Researcher: The target is a toxin-antitoxin protein from Xenorhabdus, and the binder is a nanobody.

The target sequence is: MTTTRLTVWQVIAAALLKRHFGLNLTDTVLCETGTVAALIARGVRPSEAINELVDKYDLIRLNTQVILRSTPYLDIHDELTVIFDSGLADRLFRQTGQ

The starting nanobody is: QVQLVESGGGLVQAGGSLRLSCAASGSIRRVNNMGWYRQAPGKQRELVAAITIFGKIYYGDFVKGRFTISRGNAKNTVYLQMNSLSVEDTAVYYCAARVVTPGYYLQEYWGQGTQVTVSS

This is the structural model for those sequences.
């Protein structure tokens, strides 16, 4: 797998891993299309899949503000935040606005 | 407050072996990634080997199976076993780590480098 186009699900997962843990999606099984397809079919969200990695590897959630976070786990609000803060929505609109 | 301490460099004849060690110490909550880079005179710094918190291992293309990275039991230590060394492996080898600090910030640290010299 030399060059791979990521699904929207994977783009969100990559942003979450980088922002909250400083880690790369490509270092995980979540870079594999078949694995992600199975997760999508089961209705698993990117935040939920990453929470399984948090448990498996005891990941430490980074502090993005002056206060410490009370939980290492992500939720849907974290997904929405990376979609709008990272410009992902703008990239998706640019693709469709031609 | 994090220090990377390298050891194991030196002079070796072509075909020989060396084992590099690097230990991260200080105020550490977690080492996310740790590995080795090298730089020869007139060349850009290049990845030799790295290991992530997920256990994923990367090698530079030039390694071709000759080097092996591993982590110590404490997970703040990495080793680089270098076999079948050639003159082209002569370089300064740097340990590097991405570390979560007590304040929950991600910081990158580098060692001072250790010279590896391979004589023909």
């Amino acid at each position: 797998m030399t060059t791979t186009r990521l699904t929207v699900w994977q783009v969100i997962a990559a942003a979450l891993l980088k922002r909250h843990f400083g880690l790369n999606l490509t270092d995980t099984v979540l870079c594999e299309t078949g694995t992600v397809a199975a997760l999508i079919a089961r209705g698993v969200r990117p935040s939920e899949a990453i929470n399984e990695l948090v448990d498996k590897y005891d990941l430490i959630r980074l502090n993005t503000q002056v206060i410490l976070r009370s939980t290492p786990y992500l939720d849907i609000h974290d997904e929405l935040t990376v979609i709008f803060d990272s410009g992902l929505a703008d990239r998706l609109f640019r693709q469709t606005g031609q | 407050q994090v220090q990377l301490v390298e050891s194991g460099g030196g002079l070796v004849q072509a075909g020989g072996s060396l084992r590099l060690s690097c230990a991260a110490s200080g105020s550490i909550r977690r080492v996310n990634n740790m590995g080795w880079y090298r730089q020869a005179p007139g060349k850009q710094r290049e990845l030799v080997a790295a290991i992530t918190i997920f256990g994923k291992i990367y090698y530079g293309d030039f390694v071709k199976g000759r080097f092996t990275i591993s982590r110590g039991n404490a997970k703040n230590t990495v080793y680089l076993q270098m076999n079948s060394l050639s003159v082209e492996d002569t370089a300064v080898y740097y340990c590097a780590a991405r570390v979560v600090t007590p304040g929950y910030y991600l910081q990158e640290y580098w060692g001072q480098g250790t010279q590896v010299t391979v004589s023909s």

Where do they meet?

Modeller: The site combines helical target residues, including Asp27 and Tyr57, with loops carrying Gly22, Leu23 and the stretch from Asp58 to Asn63. All three of the nanobody's binding loops, the CDRs, reach it. Numbering runs sequentially along each chain, without an antibody scheme. The structures and binding changes here are computed predictions, not experimental observations.

Researcher: What happens with R30I, F54V and Y104V together?

Modeller: Predicted affinity decreases. In CDR1, Ile30 loses arginine's hydrogen bonds to the target backbone at Tyr57 and Asp58. In CDR2, Phe54 lies against target Leu23, Asp27, Thr28, Tyr57 and Leu59, whereas valine keeps only Tyr57. In CDR3, Val104 gives up target Ile60 and a backbone hydrogen bond with Asn63. Any of these losses could matter, and the starting design remains the parent sequence.

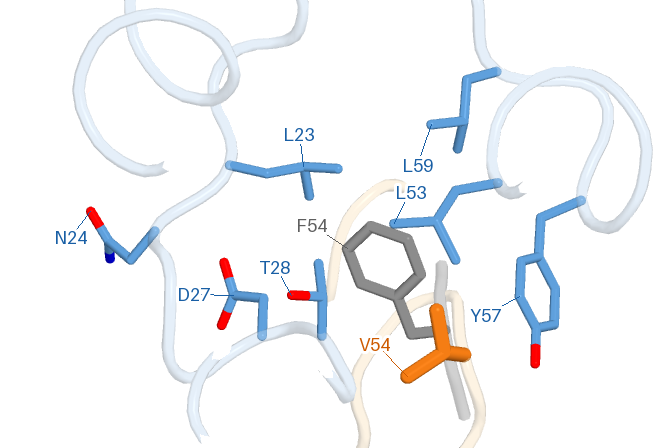
F54V near target Leu23, Asp27 and Tyr57, with the old side chain gray, the new one orange and target residues blue. Throughout, dashed lines are the polar contacts of just the one model drawn; some don't hold up in repeat predictions, and the text doesn't count them.

Researcher: And R30Q alone?

Modeller: Predicted affinity increases, so this variant becomes the parent sequence. Gln30 stays against target Ile60 and hydrogen bonds to its backbone, replacing arginine's bonds to Tyr57 and Asp58, while binder Val100 loses touch with Ile60. An amide can both donate and accept hydrogen bonds, which may suit this exposed backbone.

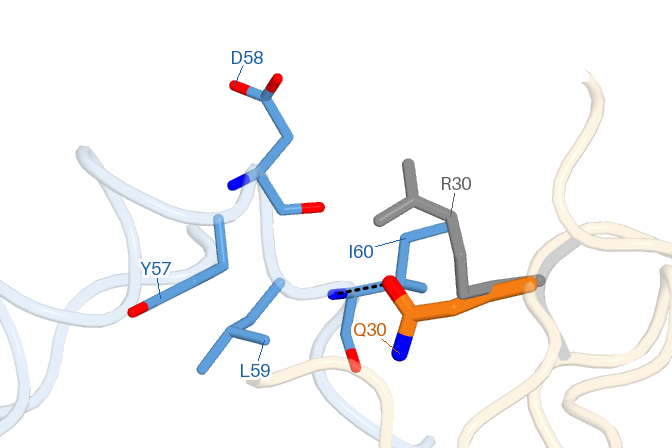
R30Q beside target Tyr57, Asp58, Leu59 and Ile60.

Researcher: What does K56N do in CDR2?

Modeller: It decreases predicted affinity. Asn56 still touches target Asp27 but lacks lysine's hydrogen bond to the Thr26 backbone, plausibly because it is too short. Lys56 stays.

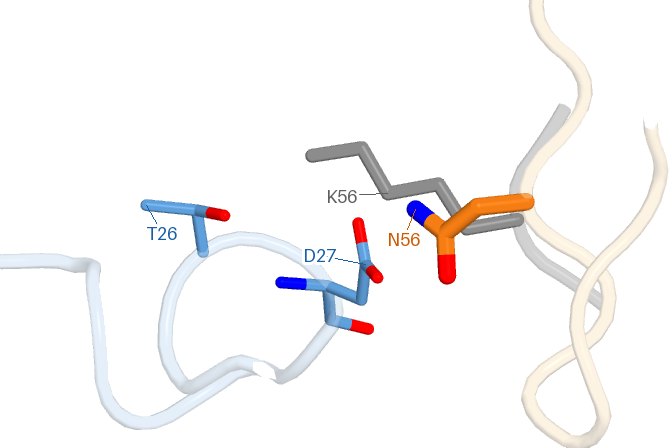
K56N beside target Thr26 and Asp27.

Researcher: How about I53G, F54R and G103A?

Modeller: Predicted affinity decreases sharply, and the variant cannot be placed reliably on the target. In the parent sequence, Ile53 and Phe54 both cover target Leu23 and Leu59, while Gly103 only grazes Asn63. Removing one hydrophobic side chain and charging its neighbor may spoil that patch, though the mutations cannot be judged separately.

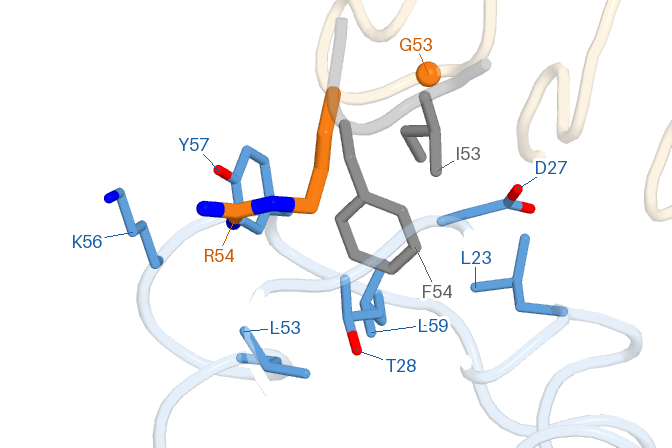
F54R and I53G laid onto the parent's pose, near target Leu23, Tyr57 and Leu59.

Researcher: What of R29V, Y104F and L106Y?

Modeller: There is a large decrease in predicted affinity, with no dependable arrangement to inspect. Beforehand, Arg29 skims target Ile60, Tyr104 rests on Ile60, Leu62 and Asn63, and Leu106 meets target Leu62. Losing the hydroxyl at 104, adding bulk at 106 or removing the charge at 29 could each contribute.

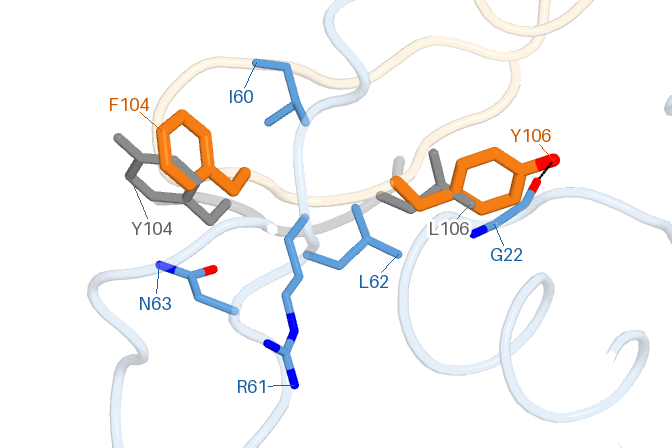
Y104F and L106Y near target Ile60, Leu62 and Asn63.

Researcher: And G103Q in CDR3?

Modeller: Predicted affinity is essentially unchanged. A glancing contact with target Asn63 gives way to one with Gln65, and binder Val100 regains target Ile60. The position seems peripheral, and glycine stays.

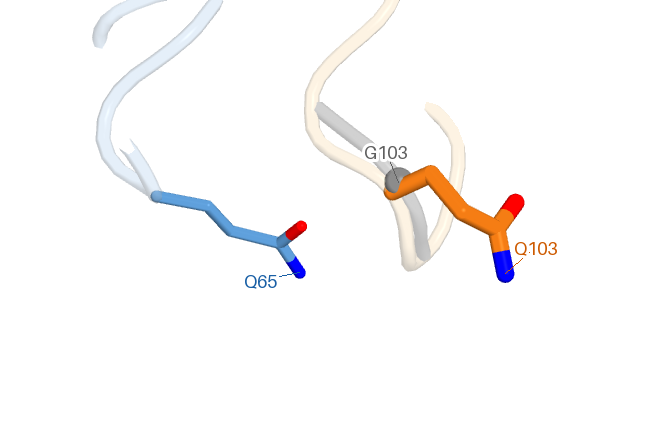
G103Q near target Gln65.

Researcher: What follows from Q30M?

Modeller: A decrease in predicted affinity. Methionine spreads across target Asp58, Leu59 and Ile60 but loses glutamine's hydrogen bond to the Ile60 backbone. Broader contact apparently does not make up for that polar interaction, so Gln30 is kept.

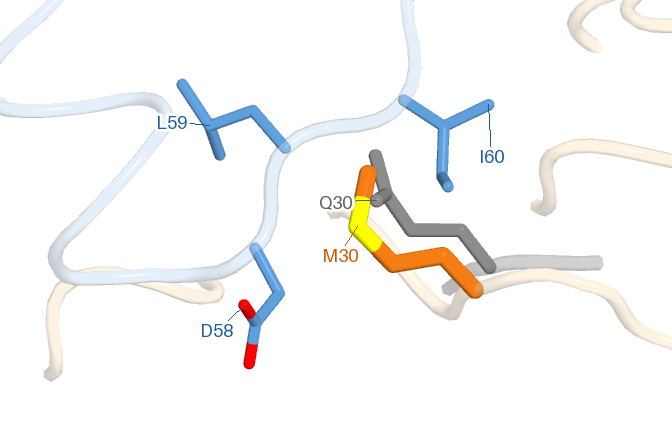
Q30M beside target Asp58, Leu59 and Ile60.

Researcher: How do N32S, F54W and G103T fare?

Modeller: Predicted affinity decreases greatly, and the new contacts are uncertain. In the parent sequence, Asn32 of CDR1 hydrogen bonds to the target's Phe21 backbone and touches Leu23. Serine might fall short there, or tryptophan might crowd the space Phe54 fills, but no mutation is isolated.

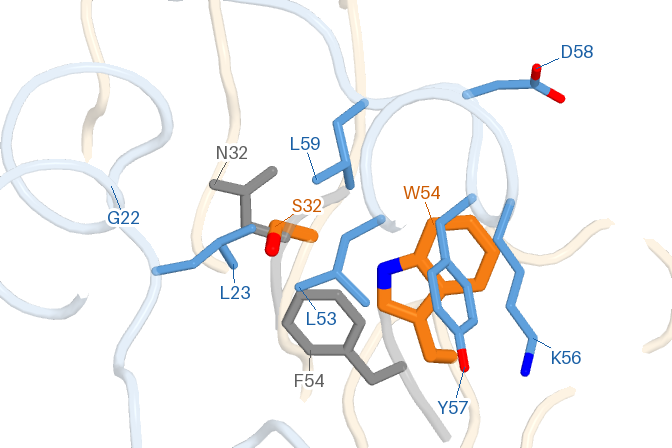
F54W and N32S laid onto the parent's pose, near target Gly22, Leu23 and Tyr57.

Researcher: And R29N, N32G and Y58L?

Modeller: This variant shows a steep decrease in predicted affinity and has no trustworthy placement. It removes the Asn32 side chain, which bonds to target Phe21, and the CDR2 Tyr58 side chain, which bonds to target Asp27. Those losses, or a loop loosened by glycine, are possible causes.

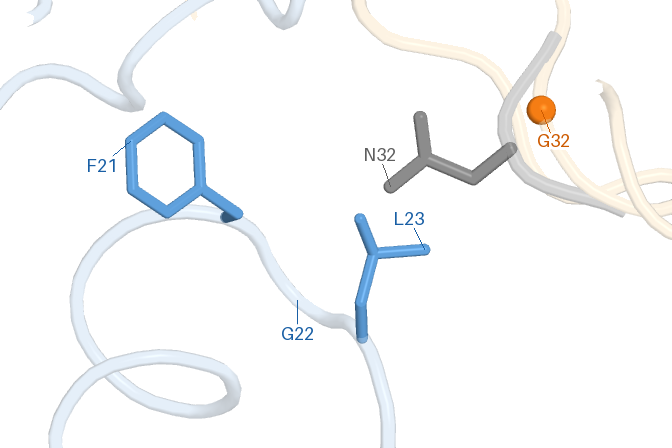
N32G laid onto the parent's pose, near target Phe21, Gly22 and Leu23.

Researcher: What does G103Y do?

Modeller: Predicted affinity holds about level. Glycine hardly reaches target Asn63, and tyrosine finds no lasting partner, so the ring seems to add nothing. The parent sequence stands.

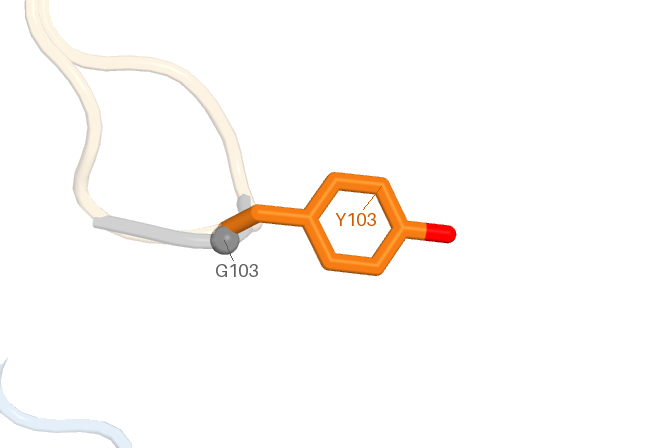
G103Y, with no target residue close enough to be drawn.

Researcher: And Y105D, in the same loop?

Modeller: There is no appreciable change in predicted affinity. Tyrosine and aspartate both merely brush target Leu62 and Asn63, which may explain why such different chemistry is tolerated. Tyr105 stays.

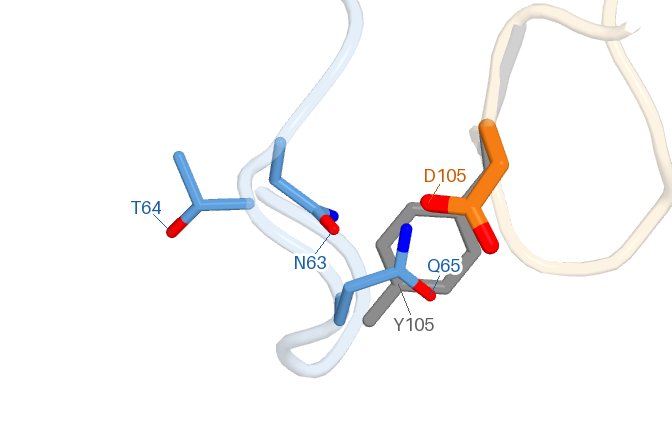
Y105D near target Asn63, Thr64 and Gln65.

Researcher: How about N32L, F54I and L106A?

Modeller: Predicted affinity increases, and all three mutations enter the parent sequence. Leu32 gives up the hydrogen bond to target Phe21 and lies against Gly22 and Leu23, a plausible home for a nonpolar side chain. Ile54 keeps target Asp27, Thr28 and Tyr57, leaves Leu23 and Leu59, and gains Val29. Ala106 largely withdraws from target Leu62.

Hydrogen bonds shift elsewhere too. Binder Gln30 adds one to the target's Asp58 backbone. At target Asp27, binder Asn33 and Thr52 gain bonds, while Tyr58 loses its bond and Lys56 its contact. The benefit may lie in this overall resettling, and no single mutation can be credited.

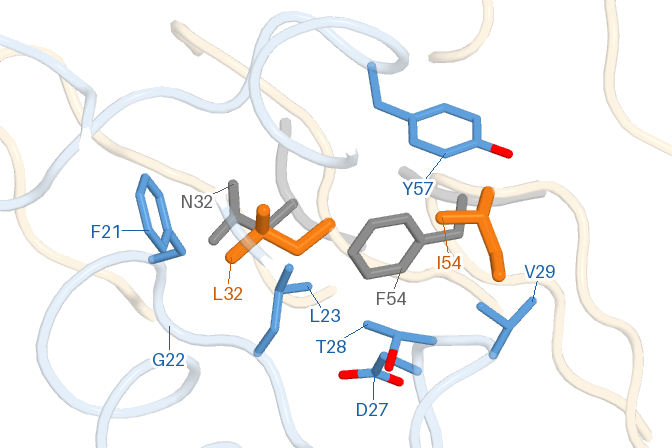
F54I and N32L near target Gly22, Leu23, Asp27, Val29 and Tyr57.

Researcher: What happens with Q30A?

Modeller: Predicted affinity decreases sharply, leaving the binding arrangement unresolved. Alanine's methyl group cannot reproduce glutamine's hydrogen bonds to the target backbone at Asp58 and Ile60. Together with Q30M, this suggests that Gln30 is an anchor.

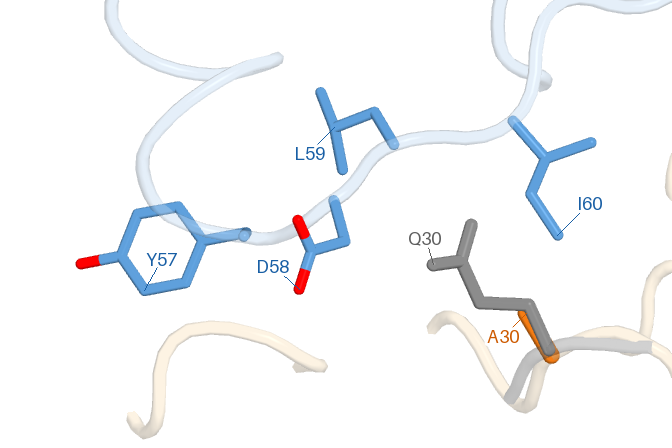
Q30A laid onto the parent's pose, near target Asp58 and Ile60.

Researcher: And L32F, I53Y and I54T?

Modeller: They bring a large decrease in predicted affinity, without a reliable structure. In the parent sequence, Leu32 covers target Gly22 and Leu23, Ile53 meets target Leu59, and Ile54 sits by target Val29 and Tyr57. The rings may be too bulky or threonine too polar, but their effects cannot be separated.

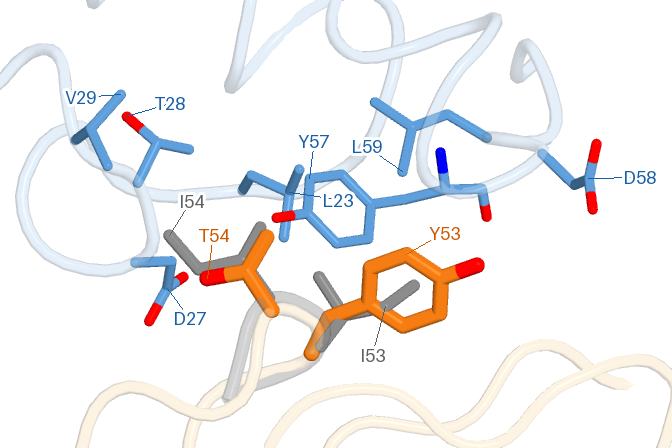
I54T and I53Y laid onto the parent's pose, near target Val29, Tyr57 and Leu59.

Researcher: What about T52S in CDR2?

Modeller: Predicted affinity stays much the same. Serine preserves the hydrogen bond to the target's Asp27 backbone while neighboring contacts shuffle, so threonine's methyl group looks dispensable. The parent sequence keeps Thr52.

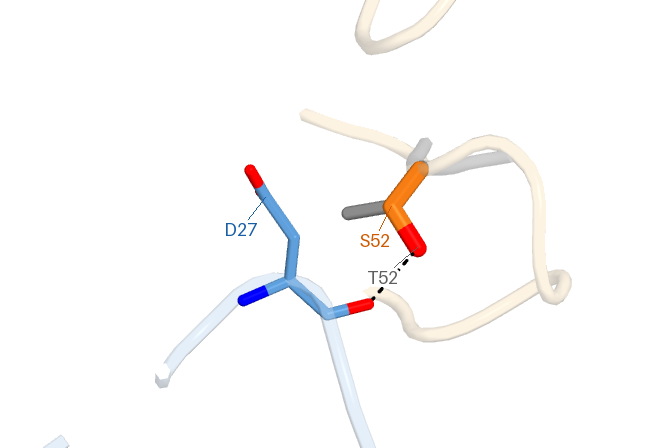
T52S beside target Asp27.

Researcher: And I54L?

Modeller: Predicted affinity decreases greatly. Leucine keeps target Thr28 and Tyr57 but trades Asp27 and Val29 for Leu53. Binder Asn33 loses its hydrogen bond to target Asp27, and binder Lys56 loses a salt bridge with target Glu32, although Lys56 and Tyr58 pick up interactions with Asp27. The two side chains are equal in size, so their different branching probably changes how the loop sits. Ile54 stays.

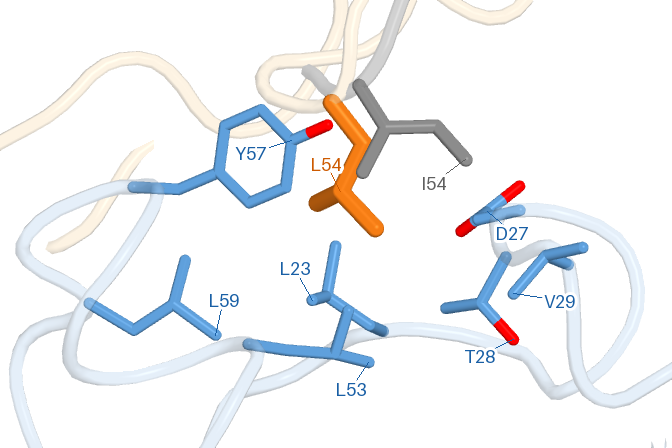
I54L among target Asp27, Thr28, Val29, Leu53 and Tyr57.

Researcher: What does N33S do in CDR1?

Modeller: It leaves predicted affinity about the same, and Asn33 is retained. Serine loses the hydrogen bond to target Asp27 and makes no steady replacement. The contacts do not explain why that costs so little.

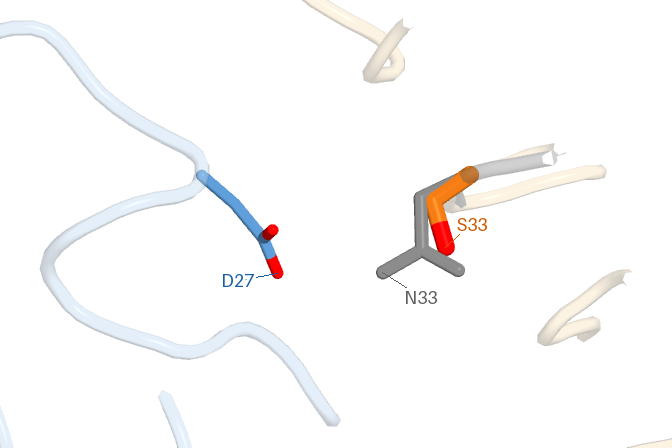
N33S near target Asp27.

Researcher: Which design is best overall?

Modeller: The variant carrying R30Q, N32L, F54I and L106A, with a large increase in predicted affinity over the start and a confidently modelled interface.

Its sequence is: QVQLVESGGGLVQAGGSLRLSCAASGSIRQVLNMGWYRQAPGKQRELVAAITIIGKIYYGDFVKGRFTISRGNAKNTVYLQMNSLSVEDTAVYYCAARVVTPGYYAQEYWGQGTQVTVSS

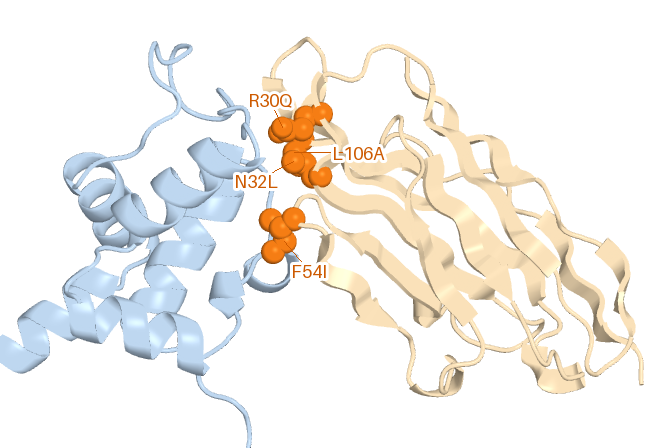
The final complex, with the target pale blue, the binder pale orange and the side chains that differ from the start as orange spheres.

Researcher: So what does this target want from a binder?

Modeller: The predictions favor hydrogen bonds to exposed target backbone alongside closely fitted hydrophobic side chains. The clearest preferences are glutamine at binder position 30, bonding to target Asp58 and Ile60, and isoleucine over leucine at 54, between the target's Asp27 to Val29 stretch and Tyr57. Leu32 and Ala106 are favored as a set with Ile54, and a small hydroxyl side chain at 52 serves target Asp27.

They also support keeping Lys56 within reach of target Glu32 and, less directly, Ile53 against target Leu59 and Tyr104 along target Ile60, Leu62 and Asn63. Binder positions 33, 103 and 105 tolerate the single mutations tried without benefit. The predictions argue against a nonpolar residue at 30, shortening Lys56 to asparagine, and assuming that similar hydrophobic side chains are interchangeable at 54.